The starting design was a 77-residue minibinder that laid two helices against a largely helical surface of its target, a DUF5069 domain-containing protein. All structures and changes in binding described here came from computer prediction, not from laboratory measurement.

Target sequence: MTWNDHFLKLFRRCLEAYRGGNSDFNTYYSDDDLTFLASIGYKPRELFDFVEDLADDGEPTESTALLIAAVRRDYLMVVQNNILSEYEITMDELPGKQEETDGIAYLPRIIAKAEHKLRGELDPNIMFGCGGDRNFFRRHGNIHPADFLRHVWAADGDHDHILDYVKSQPNQD

Starting binder sequence: MGMTESEALQILSSMVNTHQILIKKFKKASAKKKGDKKDRKYFEKKLSKNGELLAENLEIVLEQYEESQKEKKRKKQ

Computed backbone of the complex, before any changes:
């Protein structure tokens, strides 16, 4: 079974459990499920957060969740050599929601979240792709979250490249 | 909602962009480490692996896009 088929089967099973009234994601996973999630660079809550938001808010879609996971998995395999980072950035270490770069509010925060999402370094309470992130992407030309992650990866620490990418998007508001 | 053509093209373009970064790193390592075959082989392996992942990701993006188009046709019309 391909990893993407495995991801979608696991996602759908968790979604069924959530919609059936079980919001305790600690009960969702077998040892095999946890081994699979580790193999793609995911912590258990990372998958649950997408399940919860799809069920409650109708977004992100399972397709979007899959494509975000593909970027994380690629980064683990290519950049990290299948070695999971032991670092976790905490909520207190993130830039504030009101911080700006070149007049663009939220940009320092979403860059930090994307950089640490790529490395698997987000504290379990921090979701890349949360409602605030989705609002930011919508404001800036409906950026796809997986595309944002790949641009952050390509920037390789050059935040001016990311700024130029965001500025080049048509505003839809 | 499903994946648009524009979204699919943006994702595929940025996947190529990440591969171009690895090509640049390989060229830099090859130029500076003439006597260090280990580092050159290391980046060759990363390029080969990323090339396999590009092929996998291309298939995933196409499958998600095609499923989106089928759903639109079923709701048609």
């Amino acid at each position: 079974m391909t990893w993407n088929d495995h991801f979608l089967k696991l996602f759908r099973r968790c979604l069924e459990a959530y919609r059936g009234g079980n919001s305790d994601f600690n009960t969702y996973y077998s040892d095999d499920d946890l081994t699979f999630l580790a193999s793609i660079g995911y912590k258990p809550r990372e998958l649950f957060d997408f399940v919860e938001d799809l069920a409650d808010d109708g977004e992100p879609t399972e397709s979007t969740a899959l494509l975000i996971a593909a970027v994380r998995r690629d980064y683990l395999m290519v950049v990290q050599n299948n070695i999971l980072s032991e670092y976790e950035i905490t909520m207190d270490e993130l830039p504030g929601k009101q911080e700006e770069t070149d007049g663009i509010a939220y940009l320092p925060r979403i860059i930090a979240k994307a950089e640490h999402k790529l490395r698997g370094e987000l504290d379990p309470n921090i979701m890349f792709g949360c409602g605030g992130d989705r609002n930011f992407f919508r404001r800036h030309g409906n950026i796809h979250p997986a595309d944002f992650l790949r641009h952050v990866w390509a920037a390789d620490g050059d935040h001016d490249h990311i700024l130029d990418y965001v500025k080049s998007q048509p505003n839809q508001d | 909602m499903g994946m648009t053509e524009s979204e699919a093209l943006q994702i595929l373009s940025s996947m190529v962009n990440t591969h171009q970064i690895l090509i640049k790193k390989f060229k830099k390592a090859s130029a500076k480490k003439k006597g260090d075959k280990k580092d050159r082989k290391y980046f060759e392996k990363k390029l080969s692996k990323n090339g396999e992942l590009l092929a996998e990701n291309l298939e995933i993006v196409l499958e998600q896009y095609e499923e989106s188009q089928k759903e639109k046709k079923r709701k048609k019309q």

The binder's first helix ran along the target's His144, Asp147, Arg150, Trp153 and Ala154. Its second helix stretched from the target's Asn81, past Val78, Met77, Asp74 and Arg73, to a patch formed by Trp3, Asn4, Ser63 and Leu66. This design served as the first lead, and each later design was built on, and compared with, the current lead.

## Design 1: N57Q

Binder Asn57, in the second helix, hydrogen-bonded to the target's Asp74. Lengthening it to glutamine was expected to reduce affinity sharply, and the edit was dropped. No reliable binding arrangement emerged. Glutamine offers the same amide group one carbon farther out, which suggests that this site depended on reach as well as chemistry.

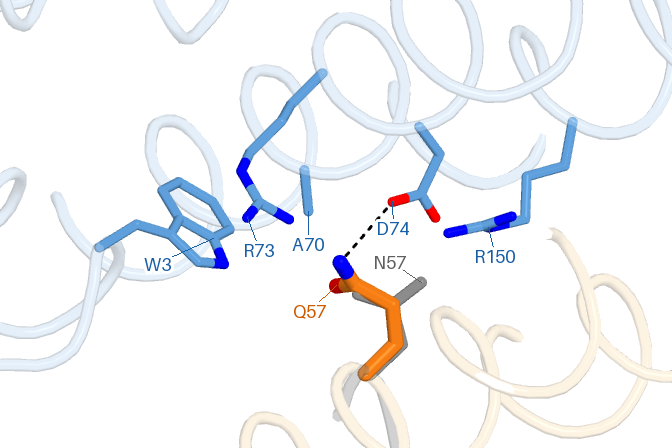
The N57Q edit near target Arg73, Asp74 and Arg150, with the old side chain in gray, the new one in orange and target residues in blue. Each close-up shows one of several predicted models, with close polar atoms joined by dashes; the text goes by what most predictions agree on, which may be fewer bonds.

## Design 2: E56R

This edit reversed the charge of binder Glu56, which formed a salt bridge with target Arg73. It was predicted to be highly damaging and was discarded. The binder could not be placed with confidence, probably because an attraction had given way to repulsion between two arginines.

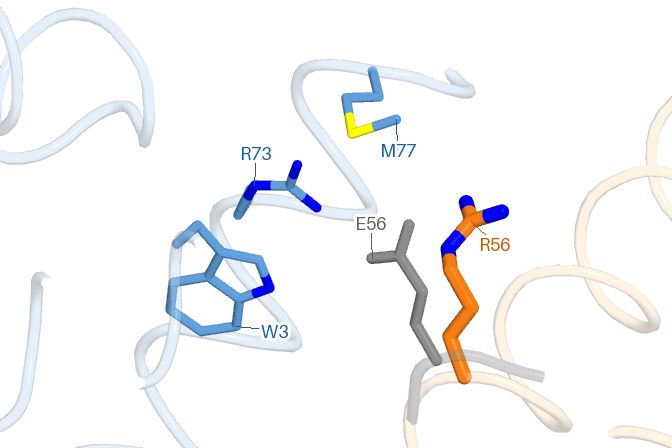
E56R with target Trp3, Arg73 and Met77.

## Design 3: E7K, L53R, E63D

Binder Glu7 rested against target His144, Leu53 lay on Asp74 and Met77, and Glu63 grazed Asn4. Together, the edits were expected to reduce affinity greatly, and none was kept. The modelled complex was too uncertain to interpret. Pushing a charged arginine into the space beside Met77 was a plausible cause, though it was never tested alone.

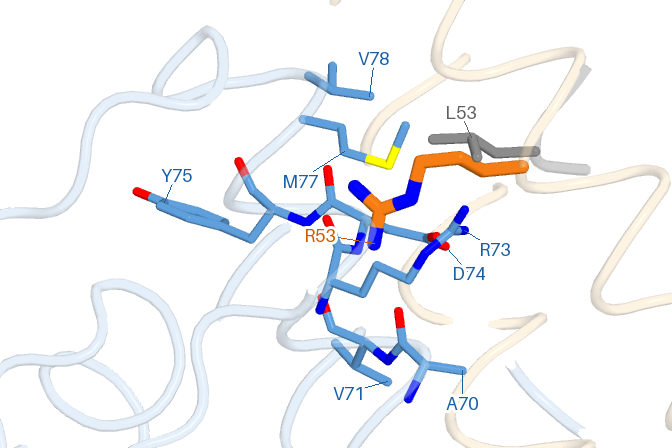
L53R, overlaid on the earlier design's pose, near target Arg73, Asp74, Met77 and Val78.

## Design 4: I60Q

Binder Ile60, which nestled against target Trp3, Asn4 and Leu66, became glutamine. The change was predicted to be severely damaging, leaving the lead unchanged. No dependable pose was found. A polar amide was likely a poor substitute for a branched hydrocarbon on this mostly nonpolar patch.

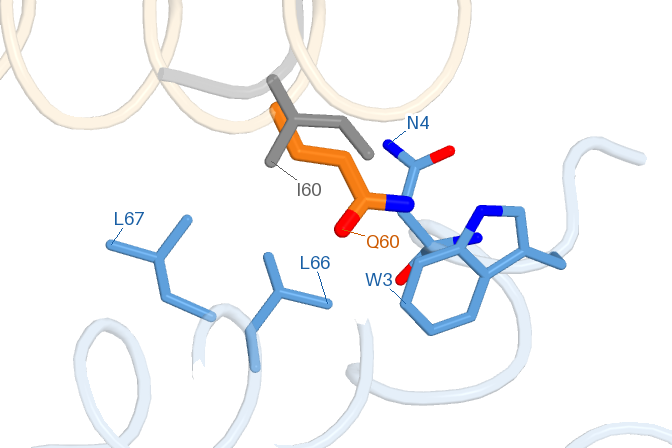
I60Q, superimposed on the earlier design's pose, with target Trp3, Asn4, Leu66 and Leu67.

## Design 5: M1L, E7D, I11V

Binder Met1 brushed target Thr61, while Glu7 and Ile11 both leaned on His144. These conservative edits were predicted to be tolerated, but brought no gain and were not adopted. Leu1 still brushed Thr61 and Val11 stayed on His144, whereas the shorter Asp7 had no consistent partner. The contact made by Glu7 therefore seemed dispensable.

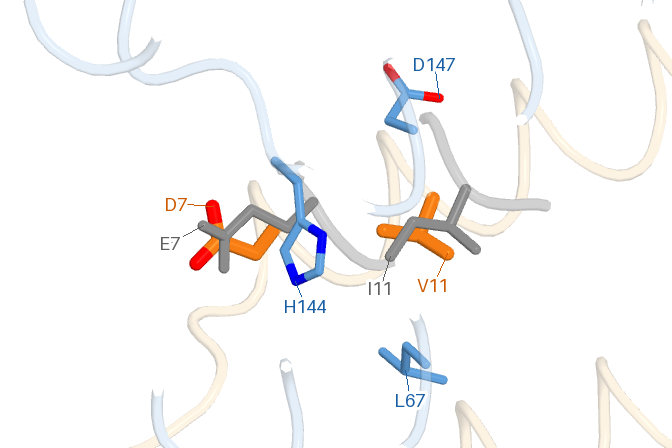
I11V and E7D beside target Leu67, His144 and Asp147.

## Design 6: Q10R, Y42I, Q64P

Binder Gln10 lightly touched target Asp147 and Gln169, and Tyr42 skimmed Asn81. Gln64 hydrogen-bonded to Ser63 and lay against it and Leu66. A large drop in affinity was expected for this set, which was rejected. Its position on the target was unresolved. Proline cannot supply glutamine's hydrogen bond and tends to break helices, making Q64P a likely but unproven culprit.

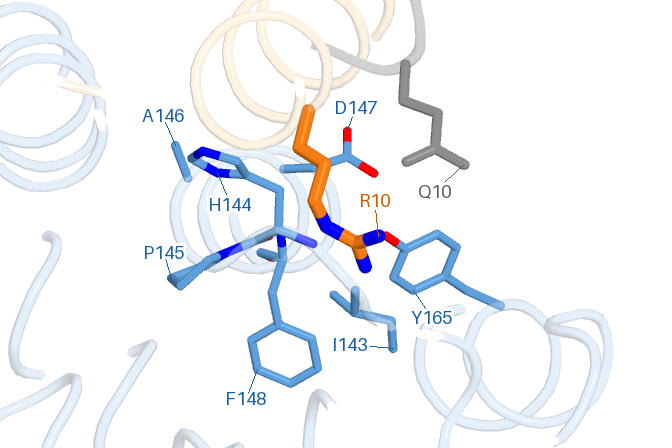
Q10R, placed on the earlier design's pose, near target Ile143, His144, Asp147 and Tyr165.

## Design 7: Q10E, I11E, I21K

Three charges entered the binder's first helix, replacing Gln10 at the edge of target Asp147 and Gln169, Ile11 on His144, and Ile21 on Ala154. The combination was predicted to be very damaging and was set aside. No credible complex resulted. The glutamates may have been repelled by Asp147, or the loss of nonpolar packing may have mattered more.

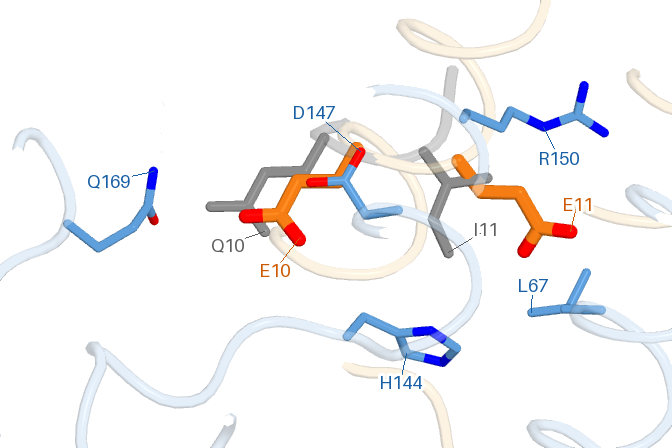
I11E and Q10E, mapped onto the earlier design's pose, with target Leu67, His144, Asp147 and Arg150.

## Design 8: L22Y, L53V, I60K

Binder Leu22 just reached target Val78, Leu53 covered Asp74 and Met77, and Ile60 sat on Trp3, Asn4 and Leu66. This design was expected to reduce affinity substantially and went no further. Again the pose was uncertain. Lysine at position 60 may have suffered the same mismatch as glutamine, although the other edits could have contributed.

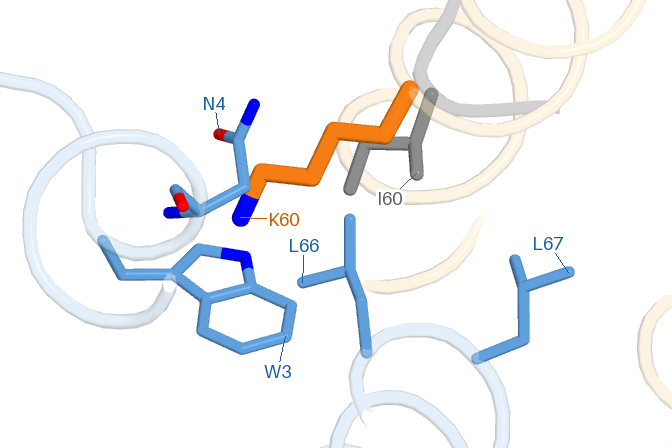
I60K, shown on the earlier design's pose, against target Trp3, Asn4, Leu66 and Leu67.

## Design 9: G2D, K49T, N50A

Binder Gly2, in the opening loop, had no lasting target contact. In the second helix, Lys49 lay against target Met77 and Asn50 against Val78. The edits were predicted to be advantageous, and this design became the current lead. Asp2 found no regular partner, and Thr49 and Ala50 only grazed Val78, so new contacts did not explain the gain. Removing polar groups from beside a nonpolar surface may have helped, as may alanine's preference for helices, but no single edit could be credited.

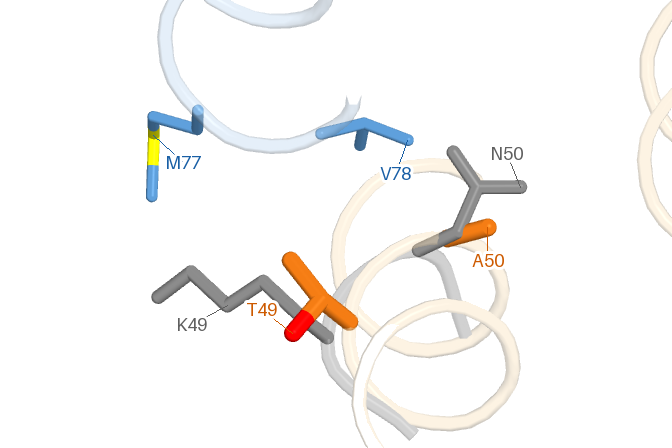
K49T and N50A next to target Met77 and Val78.

## Design 10: K46T

Binder Lys46 hydrogen-bonded to the backbone of target Val78 and to Asn81. Threonine in its place was expected to reduce affinity markedly, so lysine stayed. Thr46 merely brushed Val78, apparently too short to make either bond. Binder Phe26 also left Val78, and Ser14 lost a hydrogen bond to target His151, suggesting that the lysine had helped seat both helices.

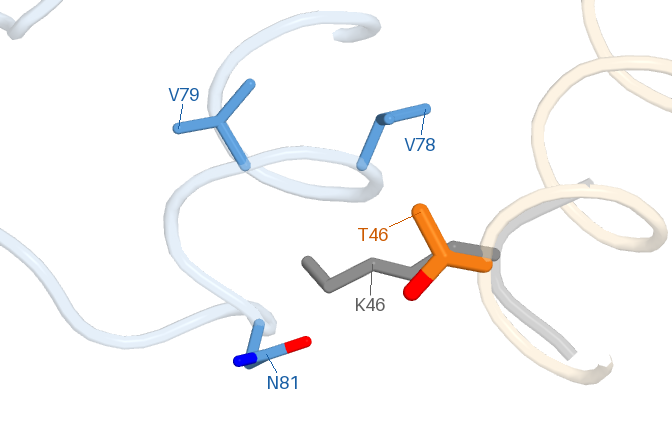
K46T with target Val78, Val79 and Asn81.

## Design 11: A50L

Binder Ala50, in faint contact with target Val78, was enlarged to leucine. This edit was expected to enhance affinity greatly and was carried forward in the current lead. Leu50 lightly touched both Val78 and Trp153, and binder Gln10 gained a hydrogen bond to the backbone of target Asn142. Leucine may have filled a nonpolar gap between two target helices, though such light contacts only partly explained so large a gain.

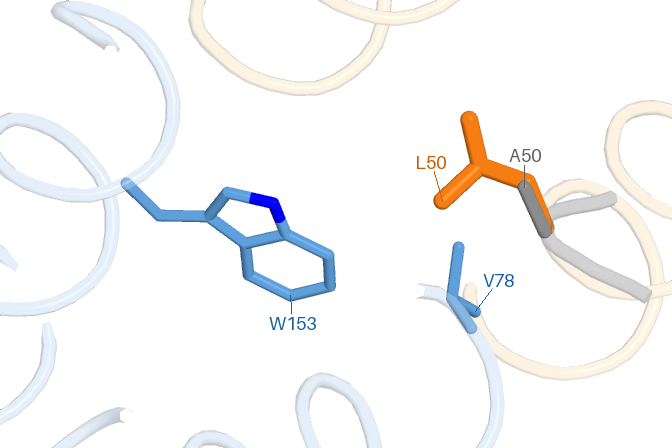
A50L near target Val78 and Trp153.

## Design 12: M1Q, T18N, L53F

In the current lead, binder Met1 rested on target Thr61, Thr18 on Arg150, His151 and Ala154, and Leu53 on Asp74 and Met77. The trio was predicted to be damaging and was not retained. Gln1 shifted to Glu62, Asn18 left Ala154 but hydrogen-bonded to His151, and Phe53 additionally reached Val78. Binder Gln10 and Ser14 lost their hydrogen bonds to Asn142 and His151. The larger side chains may have disturbed the fit despite their new contacts.

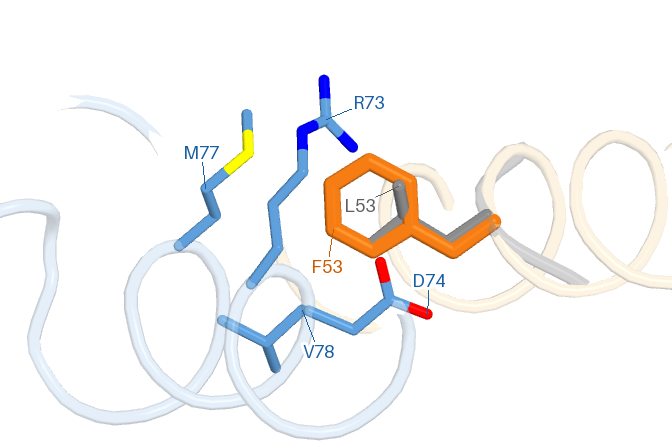
L53F among target Arg73, Asp74, Met77 and Val78.

## Design 13: F26K

Binder Phe26, in the first helix, pressed on target Val78. Exchanging it for lysine was expected to reduce affinity, and the lead stood. Lys26 made no stable target contact, and the Gln10 and Ser14 hydrogen bonds disappeared. Leu50 settled more closely on Val78 and Trp153, but this apparently did not make up for the missing nonpolar ring.

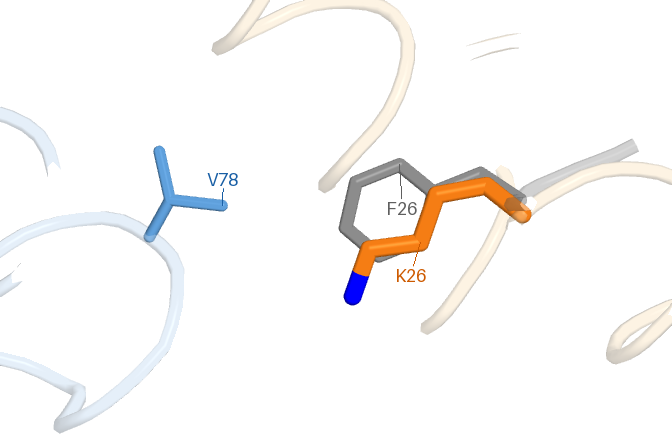
F26K beside target Val78.

## Design 14: L22I

Binder Leu22, now lying on target Trp153 and Ala154, was swapped for its isomer. The edit was predicted to be tolerated, with essentially no change, and leucine was kept. Ile22 held the same partners, probably because its size and chemistry were similar. Leu50 again drew closer to Val78 and Trp153, and the Gln10 and Ser14 hydrogen bonds again vanished, so losing those bonds was not necessarily costly.

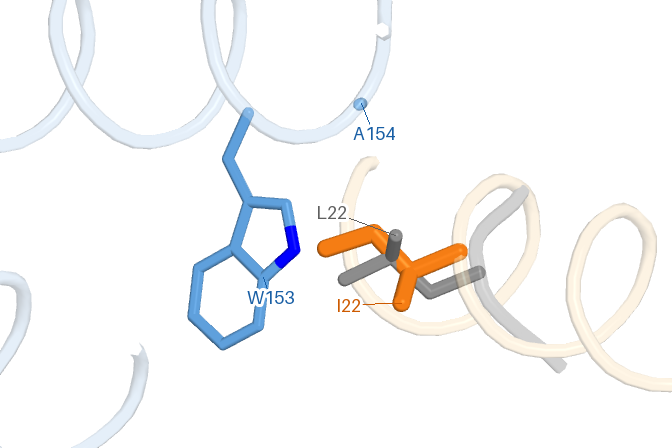
L22I with target Trp153 and Ala154.

## Design 15: I21V, L22F, K25A

Binder Ile21 touched target Ala154, Leu22 lay on Trp153 and Ala154, and Lys25 hydrogen-bonded to the Ala154 backbone. The edits were predicted to be strongly damaging and were abandoned. Val21 kept its contact, but Ala25 had none, and Phe22 traded Ala154 for Val78 and Val79 while staying on Trp153. Binder Leu50 closed on Val78, while Thr18, Ser14 and Gln10 lost contacts with Ala154, Asp147 and Asn142, respectively. The bulky ring, the missing lysine or both may have displaced the first helix.

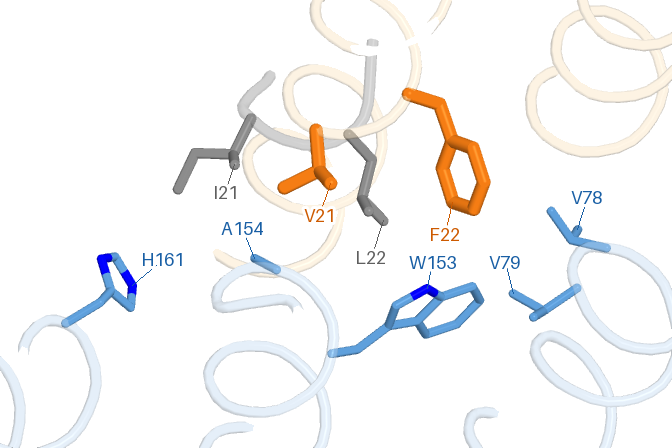
L22F and I21V near target Val78, Val79, Trp153 and Ala154.

## The final design and the target's preferences

Design 11 was the best overall, carrying G2D, K49T and N50L relative to the start. Its interface was modelled with confidence, and its predicted binding was far better than that of the starting design.

Final binder sequence: MDMTESEALQILSSMVNTHQILIKKFKKASAKKKGDKKDRKYFEKKLSTLGELLAENLEIVLEQYEESQKEKKRKKQ

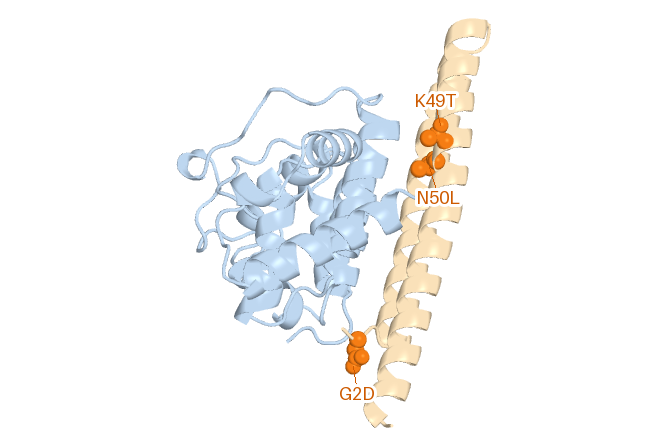
The final complex, with the target in pale blue, the binder in pale orange and side chains that differ from the start as orange spheres.

The predictions favored nonpolar binder side chains around the target's Val78, Trp153 and Ala154: leucine at position 50, phenylalanine at 26, and leucine or isoleucine at 22. They also favored isoleucine at 60 against Trp3 and Leu66. Binder positions 46, 56 and 57 called for particular polar groups: a long lysine reaching Asn81 and the Val78 backbone, a glutamate facing Arg73, and a short asparagine for Asp74. Retaining Leu53, Gln64, Thr18, Ile21 and Lys25 appeared prudent, though these changed only in combinations. Binder positions 1, 7 and 11 accepted conservative edits.

The predictions argued against reversing the charge opposite Arg73, shortening Lys46, lengthening Asn57, or placing polar side chains at 26 and 60. Less certainly, they disfavored aromatic rings at 22 and 53, new charges at 11, 21 and 53, and proline in the second helix.